The target was a DUF5329 domain-containing protein.

Target sequence: MAPLFRAAFLWVLLTSPFPVAARHLAPVEEIEHLLVYIEQSGCAFIRNGREHSAAEARAHIEKKYSHVRDRVETAEEWIEYAAARSSLSGRPYRVLCNSAEMSSADWLRAELEKFRSE

Starting nanobody (VHH) sequence, numbered sequentially along the chain: QVQLVESGGGLVQAGDSLRLSCAASGRDISIYTMAWFRQAPGKEREFVAAIYPILGETYYADSVRGRFTISKDNAKNTVNLRMNSLKSEDTAIYYCAARPPRGRRNLYDPNSYDYWGQGTQVTVSS

In silico complex, binder last:
């Protein structure tokens, strides 16, 4: 009498490689990185045609973020809602680094991509 | 180049409170993520609490949430851990740790932190 060999199908449930707490940290860590990137840039920041220091720009963007925090779930949304343009005039924020000028939003999106690839 | 020195450890009874302090020197830690880790005998170093530098967001291990409070004082270049309702399970060497902002890393992983203090012993008796 041969014994019945039942093939045990191991159902491998693919779980997220990240714990839930680690997933909650990713947007905050990315936003913190971008805020430090602004602060430490040594660049000038142009808002509504006026030049501001890196520290003034970081403080301004931080204040805007406090008003929209409930609507920000990703670093991309943080850039769009807090760091991209004046809420009053709609004018894009600009950054000036070593005579090179670009939109602050594009400058931050480039750094976010670099941060994620590291 | 960042030097971290913990203080405020000691022997206490269960239910007591302690306040740990971490004094930083060498550099301004205003842009560093600061954390506390602990290591009980025979165990791996485990995450306790962290505070992000700009927005001041705080994170806690589940075992200490609601009992411990991390805070920082940029004027004194210090990070503190207020520990309430201490339990025997909190007995450990407590370490202050710092990491600068760079590369994506796990907040809970000790290997994500570049600078460490020598630790302060906390012993909670029943």
């Amino acid at each position: 009498m041969a014994p019945l060999f039942r093939a045990a199908f191991l159902w491998v449930l693919l779980t997220s490689p990240f714990p839930v707490a680690a997933r909650h940290l990713a947007p905050v860590e990315e936003i913190e990185h971008l805020l430090v990137y602004i602060e430490q840039s040594g660049c000038a920041f142009i808002r509504n045609g006026r030049e501001h220091s890196a520290a003034e720009a970081r403080a301004h963007i931080e204040k805007k973020y406090s008003h929209v925090r409930d609507r920000v779930e990703t670093a991309e949304e943080w850039i769009e809602y807090a760091a991209a343009r004046s809420s009053l005039s709609g004018r894009p924020y600009r950054v000036l680094c070593n005579s090179a000028e670009m939109s602050s939003a594009d400058w931050l999106r480039a750094e976010l991509e670099k941060f994620r690839s590291e | 180049q960042v030097q971290l020195v913990e203080s405020g450890g000691g022997l206490v009874q269960a239910g007591d409170s302690l306040r740990l302090s971490c004094a930083a020197s060498g550099r301004d830690i205003s842009i560093y993520t600061m954390a506390w880790f602990r290591q009980a005998p025979g165990k791996e170093r485990e995450f306790v609490a962290a505070i992000y530098p700009i927005l001041g967001e705080t994170y806690y291990a589940d075992s200490v949430r609601g009992r411990f409070t991390i805070s920082k004082d940029n004027a004194k270049n210090t990070v503190n851990l207020r520990m309430n309702s201490l339990k025997s399970e909190d007995t450990a060497i407590y370490y202050c740790a710092a990491r600068p902002p760079r590369g994506r890393r796990n907040l809970y992983d000790p290997n994500s932190y570049d600078y460490w203090g020598q630790g302060t012993q906390v012993t909670v008796s029943s």

Every structure and binding outcome described here was computed rather than measured.

With E57L in place in CDR2, the binder was predicted to outbind the starting design. Binder E57 had rested against target V28 and formed a salt bridge with target R69. Leucine gave up the salt bridge and kept the V28 contact. A nonpolar neighbor may have suited that valine well enough to outweigh the lost charge pair, since charged groups pay a price for leaving water. The edit was kept, and this design became the incumbent, the best so far.

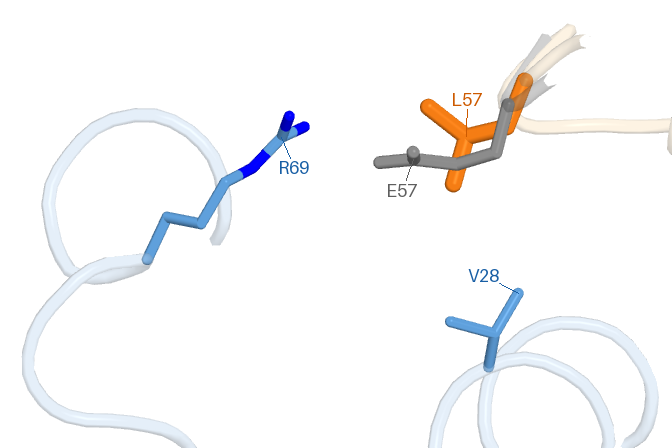
E57L beside target V28 and R69, with the old side chain in gray, the new one in orange and target residues in blue. These views use one predicted model apiece and draw its polar contacts as dashes; the text goes by what most predictions agree on, which may be fewer bonds.

L55R, also in CDR2, was predicted to be highly detrimental relative to the incumbent. Binder L55 had lain against target E32, L35, E62 and Y65, with its backbone hydrogen-bonded to E32. The arginine variant could not be placed reliably on the target. Although the nearby glutamates might seem to invite a positive charge, the site probably depended on leucine's compact, nonpolar fit. L55 stayed.

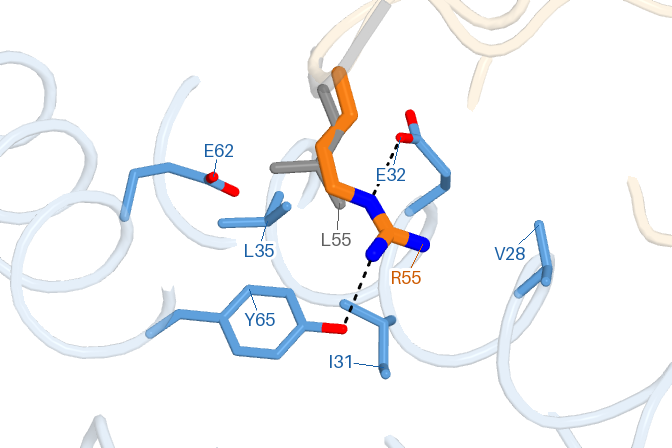
L55R among target residues including E32, L35, E62 and Y65.

The next step made the edit I31L in CDR1, and the computed outcome was a decline in binding. The binder's isoleucine had touched target V36 and Q40, whereas leucine touched E39 and Q40. Moving the branch along the side chain thus traded a hydrophobic partner for a charged one, plausibly a poorer match for leucine. The edit was dropped.

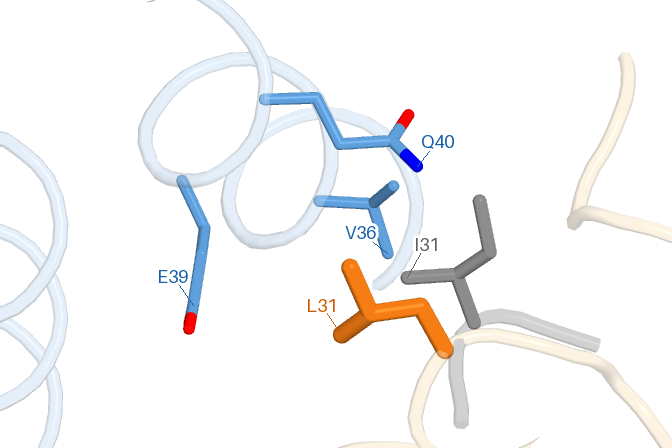
I31L with target V36, E39 and Q40.

R102I, in CDR3, made for a much worse predicted binder. Binder R102 had formed a salt bridge with target E118, which isoleucine could not supply, and no dependable binding geometry emerged for the variant. The lost charge may have mattered, or the branched side chain may have disturbed the loop. R102 was retained.

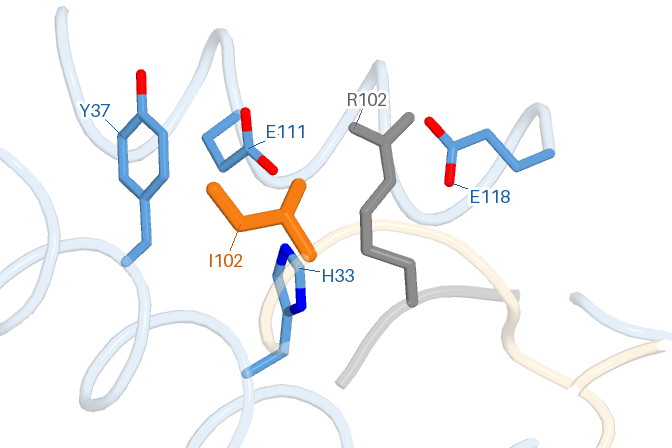
R102I with target H33, Y37, E111 and E118.

Carrying R104Y in CDR3, the modelled binder outperformed the incumbent. In the starting design, binder R104 had paired with target E30 while lying near the like charge of target R116, and in the incumbent it held no consistent contact. Tyrosine settled against target P17, F18, A26, E29, E30, F115 and R116 and hydrogen-bonded to E30. A neutral ring with a polar tip seemed well suited to this mixture of nonpolar and charged neighbors. Elsewhere, binder Y108 gained a hydrogen bond to target H24, while binder I31 and R105 lost touch with target Q40 and F115, respectively. R104Y was carried forward with E57L.

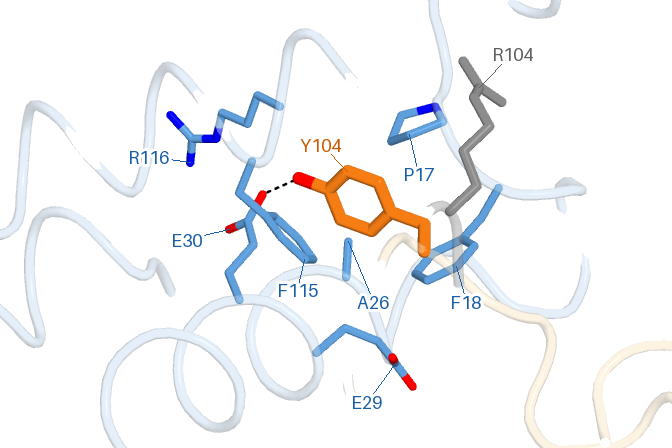
R104Y among target P17, F18, A26, E29, E30, F115 and R116.

Relative to this incumbent, the CDR2 edit I54T was expected to weaken binding. Binder I54 had packed against target E32, L35 and V36. Threonine preserved the backbone hydrogen bond to E32 and the L35 contact, added a side-chain hydrogen bond to E32 and reached target R58. However, it let go of V36, and binder L55 lost target E62. The added hydrogen bond apparently did not repay the lost packing, and I54 stayed.

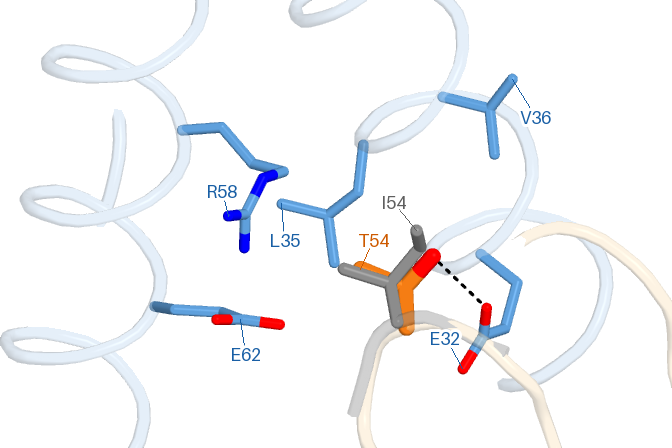
I54T beside target E32, L35, V36, R58 and E62.

Another step introduced Y52L in CDR2, and predicted binding fell steeply. Binder Y52 had covered target V28, E29 and E32 and hydrogen-bonded to E29. Leucine reached only E32, and the binder shifted on the target. Binder L57 and Y59 moved onto E29, while binder I31 lost target V36 and binder L55 lost target E62 and Y65. This suggested that the tyrosine helped position the whole loop. The edit was discarded.

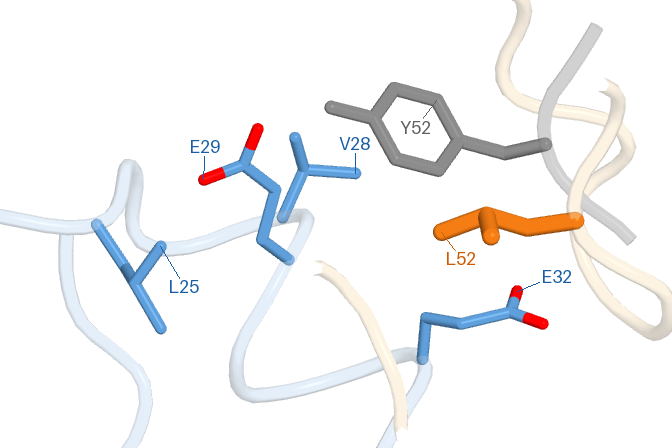
Y52L with target L25, V28, E29 and E32.

Against the target, Y59V in CDR2 made for a far poorer binder in the predictions. Binder Y59 had leaned on target L25, and with valine there was no trustworthy model of the complex. Valine is hydrophobic but short, so it may have been unable to span the gap to L25 or to support neighboring binder residues as the ring had. Y59 remained.

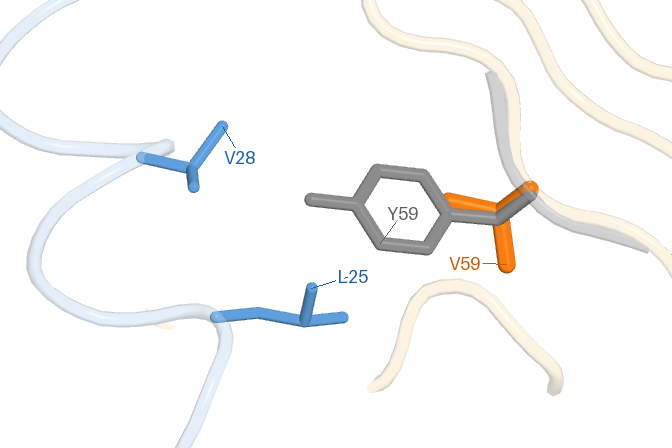
Y59V laid onto the earlier design's pose, near target L25 and V28.

With P53T in CDR2, the binder was predicted to fall far short of the incumbent. Binder P53 had touched only target E32, yet the threonine variant found no convincing placement. That modest contact hardly explained so large a loss. Proline restricts the backbone, and it may have held the turn that presented binder I54 and L55 to E32. The proline was kept.

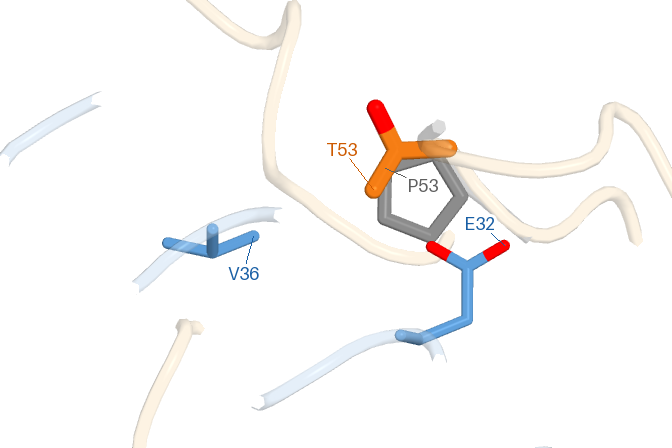
P53T laid onto the earlier design's pose, near target E32 and V36.

Y52H was computed to be strongly detrimental to binding. The CDR2 tyrosine had packed across target V28, E29 and E32, but the histidine variant's position on the target was uncertain. Histidine is aromatic and can form hydrogen bonds, yet its smaller ring probably could not reproduce both tyrosine's coverage and its reach to E29. The incumbent stood.

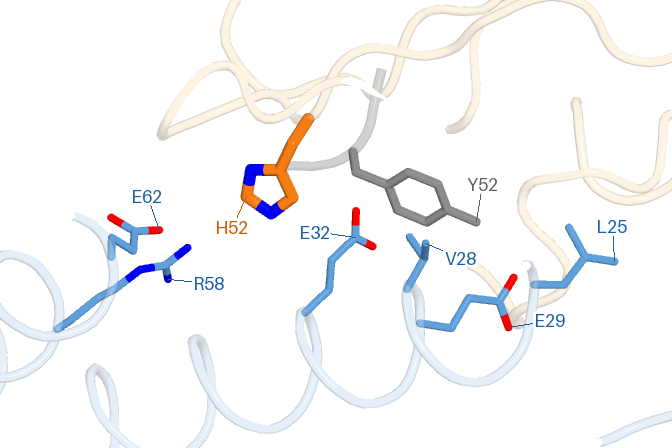
Y52H with target residues including V28, E29 and E32.

The binder next received I31V in CDR1, with essentially no change in predicted binding. Valine kept isoleucine's contact with target V36, suggesting that the extra carbon had added little. Binder Y104 lost target P17 and F18, and binder Y108 lost its hydrogen bond to target H24, without an evident net cost. Offering no gain, the edit was not adopted.

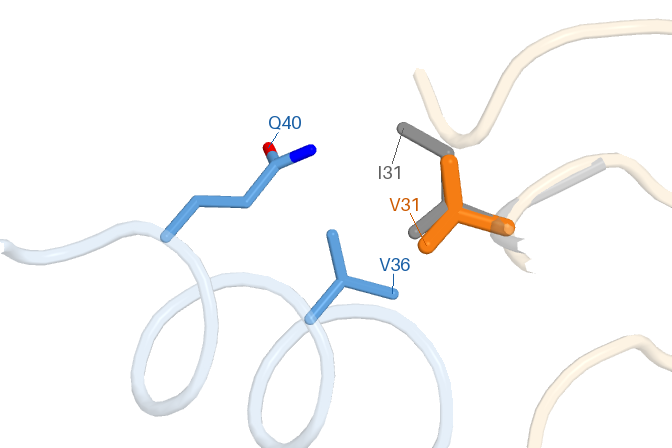
I31V beside target V36 and Q40.

Y52R made for a binder expected to be much weaker. In principle, arginine at this CDR2 position could have paired with target E29 or E32, both of which the tyrosine had contacted, but no reliable complex was obtained. Together with the leucine and histidine results, this pointed to a need for tyrosine's particular shape and hydroxyl group. Y52 was retained.

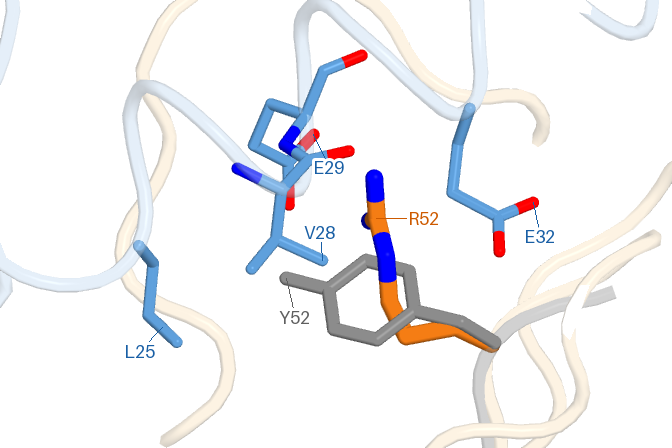
Y52R laid onto the earlier design's pose, near target L25, V28, E29 and E32.

With N106P in CDR3, the modelled binder underperformed the incumbent. Binder N106 had only grazed target F18, P19 and A22, and proline made no lasting contact. The neighbors suffered too: binder Y104 lost target P17, and binder Y108 lost both its hydrogen bond to target H24 and its packing against L25. Proline's rigid backbone may have bent the loop away from these partners. The edit was set aside.

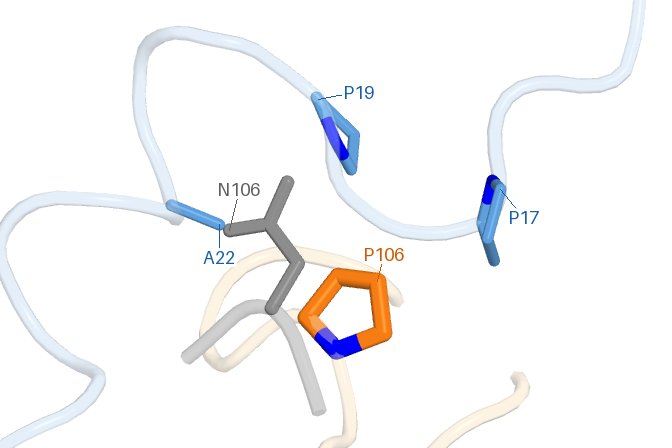
N106P near target P17, P19 and A22.

Y104E was predicted to be very damaging relative to the incumbent. The CDR3 tyrosine had occupied a broad target patch that included F18, A26 and F115, with a hydrogen bond to E30. Glutamate left the binder without a well-defined placement, probably because it both removed the ring and brought a negative charge toward target E29 and E30. Y104 stayed.

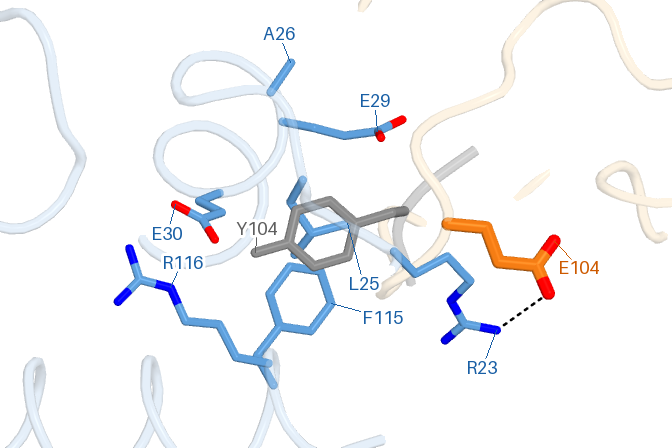
Y104E with target residues including A26, E29, E30, F115 and R116.

A further step made the CDR1 edit I31N, and computed binding was about the same. Where isoleucine had packed against target V36, asparagine only brushed V36 and Q40. Binder I54 and Y108 picked up target R58 and A22, respectively, while binder L55 and P101 lost target E62 and V36. Firm packing from binder position 31 therefore seemed dispensable, so the loss of V36 alone could not explain the earlier decline with leucine. The incumbent kept its isoleucine.

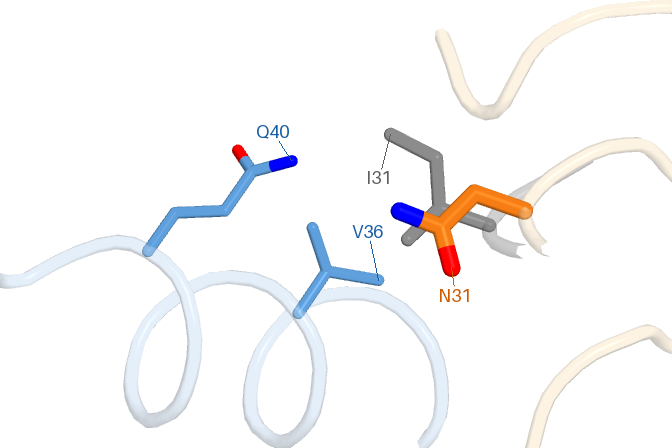
I31N beside target V36 and Q40.

Against the target, R99Y in CDR3 made for a far better predicted binder. Binder R99 had formed a salt bridge with target E29, whereas tyrosine hydrogen-bonded to that glutamate and packed against it. New backbone hydrogen bonds joined binder P101 to target H33 and binder R105 to E29, and binder N106 closed onto target F18. Binder L55 lost target E62, and binder Y104 lost E29. The ring may have seated CDR3 more favorably, spreading the benefit beyond the edited residue. R99Y was carried forward.

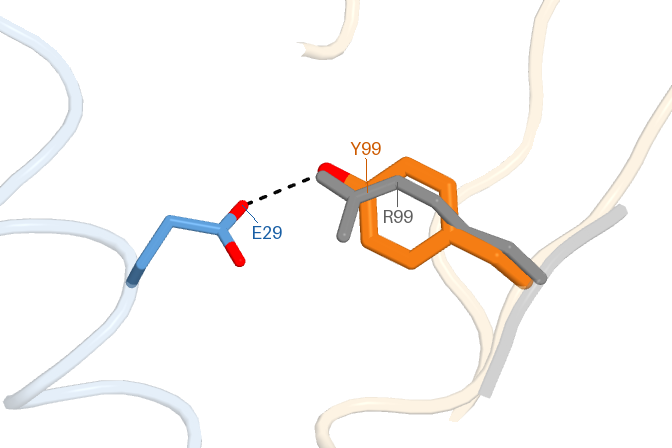
R99Y beside target E29.

With Y108F in CDR3, the binder was predicted to bind less well than the new incumbent. Binder Y108 had lain against target A22, H24 and L25 and hydrogen-bonded to H24. Phenylalanine kept only L25, and binder N106 moved from target F18 to A22. Because the two side chains differ only by a hydroxyl group, its hydrogen bond probably helped hold the ring in place. The edit was dropped.

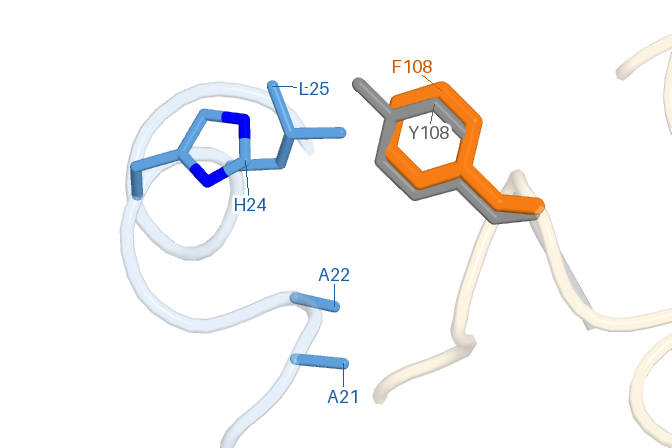
Y108F with target A21, A22, H24 and L25.

The best design overall combined E57L, R104Y and R99Y, and it was predicted to bind far better than the starting nanobody, with a confidently modelled interface.

Final sequence: QVQLVESGGGLVQAGDSLRLSCAASGRDISIYTMAWFRQAPGKEREFVAAIYPILGLTYYADSVRGRFTISKDNAKNTVNLRMNSLKSEDTAIYYCAAYPPRGYRNLYDPNSYDYWGQGTQVTVSS

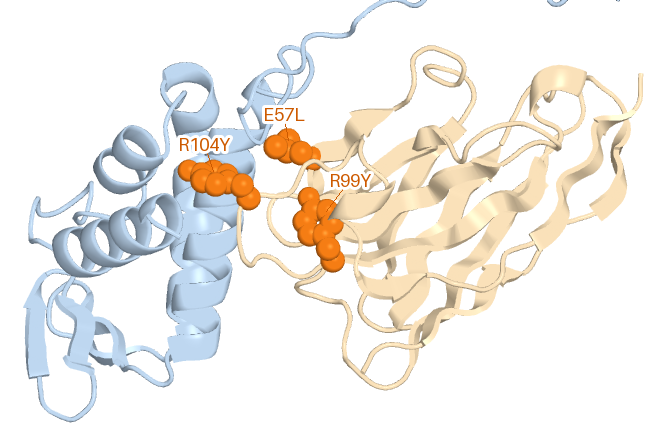
The whole final complex, with the target in pale blue, the binder in pale orange and the side chains changed by E57L, R99Y and R104Y as orange spheres.

Taken together, the predictions favored a binder that covered the target's helical stretch from H24 to V36 with tyrosines and nonpolar side chains. In CDR2, that meant Y52 reaching target E29, proline at 53, and hydrophobic I54 and L55 against target L35, with their backbones bonded to target E32. Leucine was preferred to glutamate at binder position 57, beside target V28, and tyrosine to valine at 59, beside target L25. In CDR3, the predictions favored tyrosines at 99, 104 and 108, each combining packing with a hydrogen bond, to target E29, E30 and H24, respectively. Binder position 31 was more forgiving, accepting valine or asparagine, though leucine did worse.

The predictions disfavored smaller or charged substitutes for the interface tyrosines, a polar side chain at binder position 54, isoleucine in place of R102, and either removing the proline at 53 or adding one at 106. They also gave little support for answering the target's glutamates with positive charge alone: arginine did worse than tyrosine at binder positions 52, 99 and 104, and worse than leucine at 55. Along this acidic helix, the favored side chains were neutral ones that fitted closely and, where a partner lay within reach, offered a hydrogen bond without giving up packing.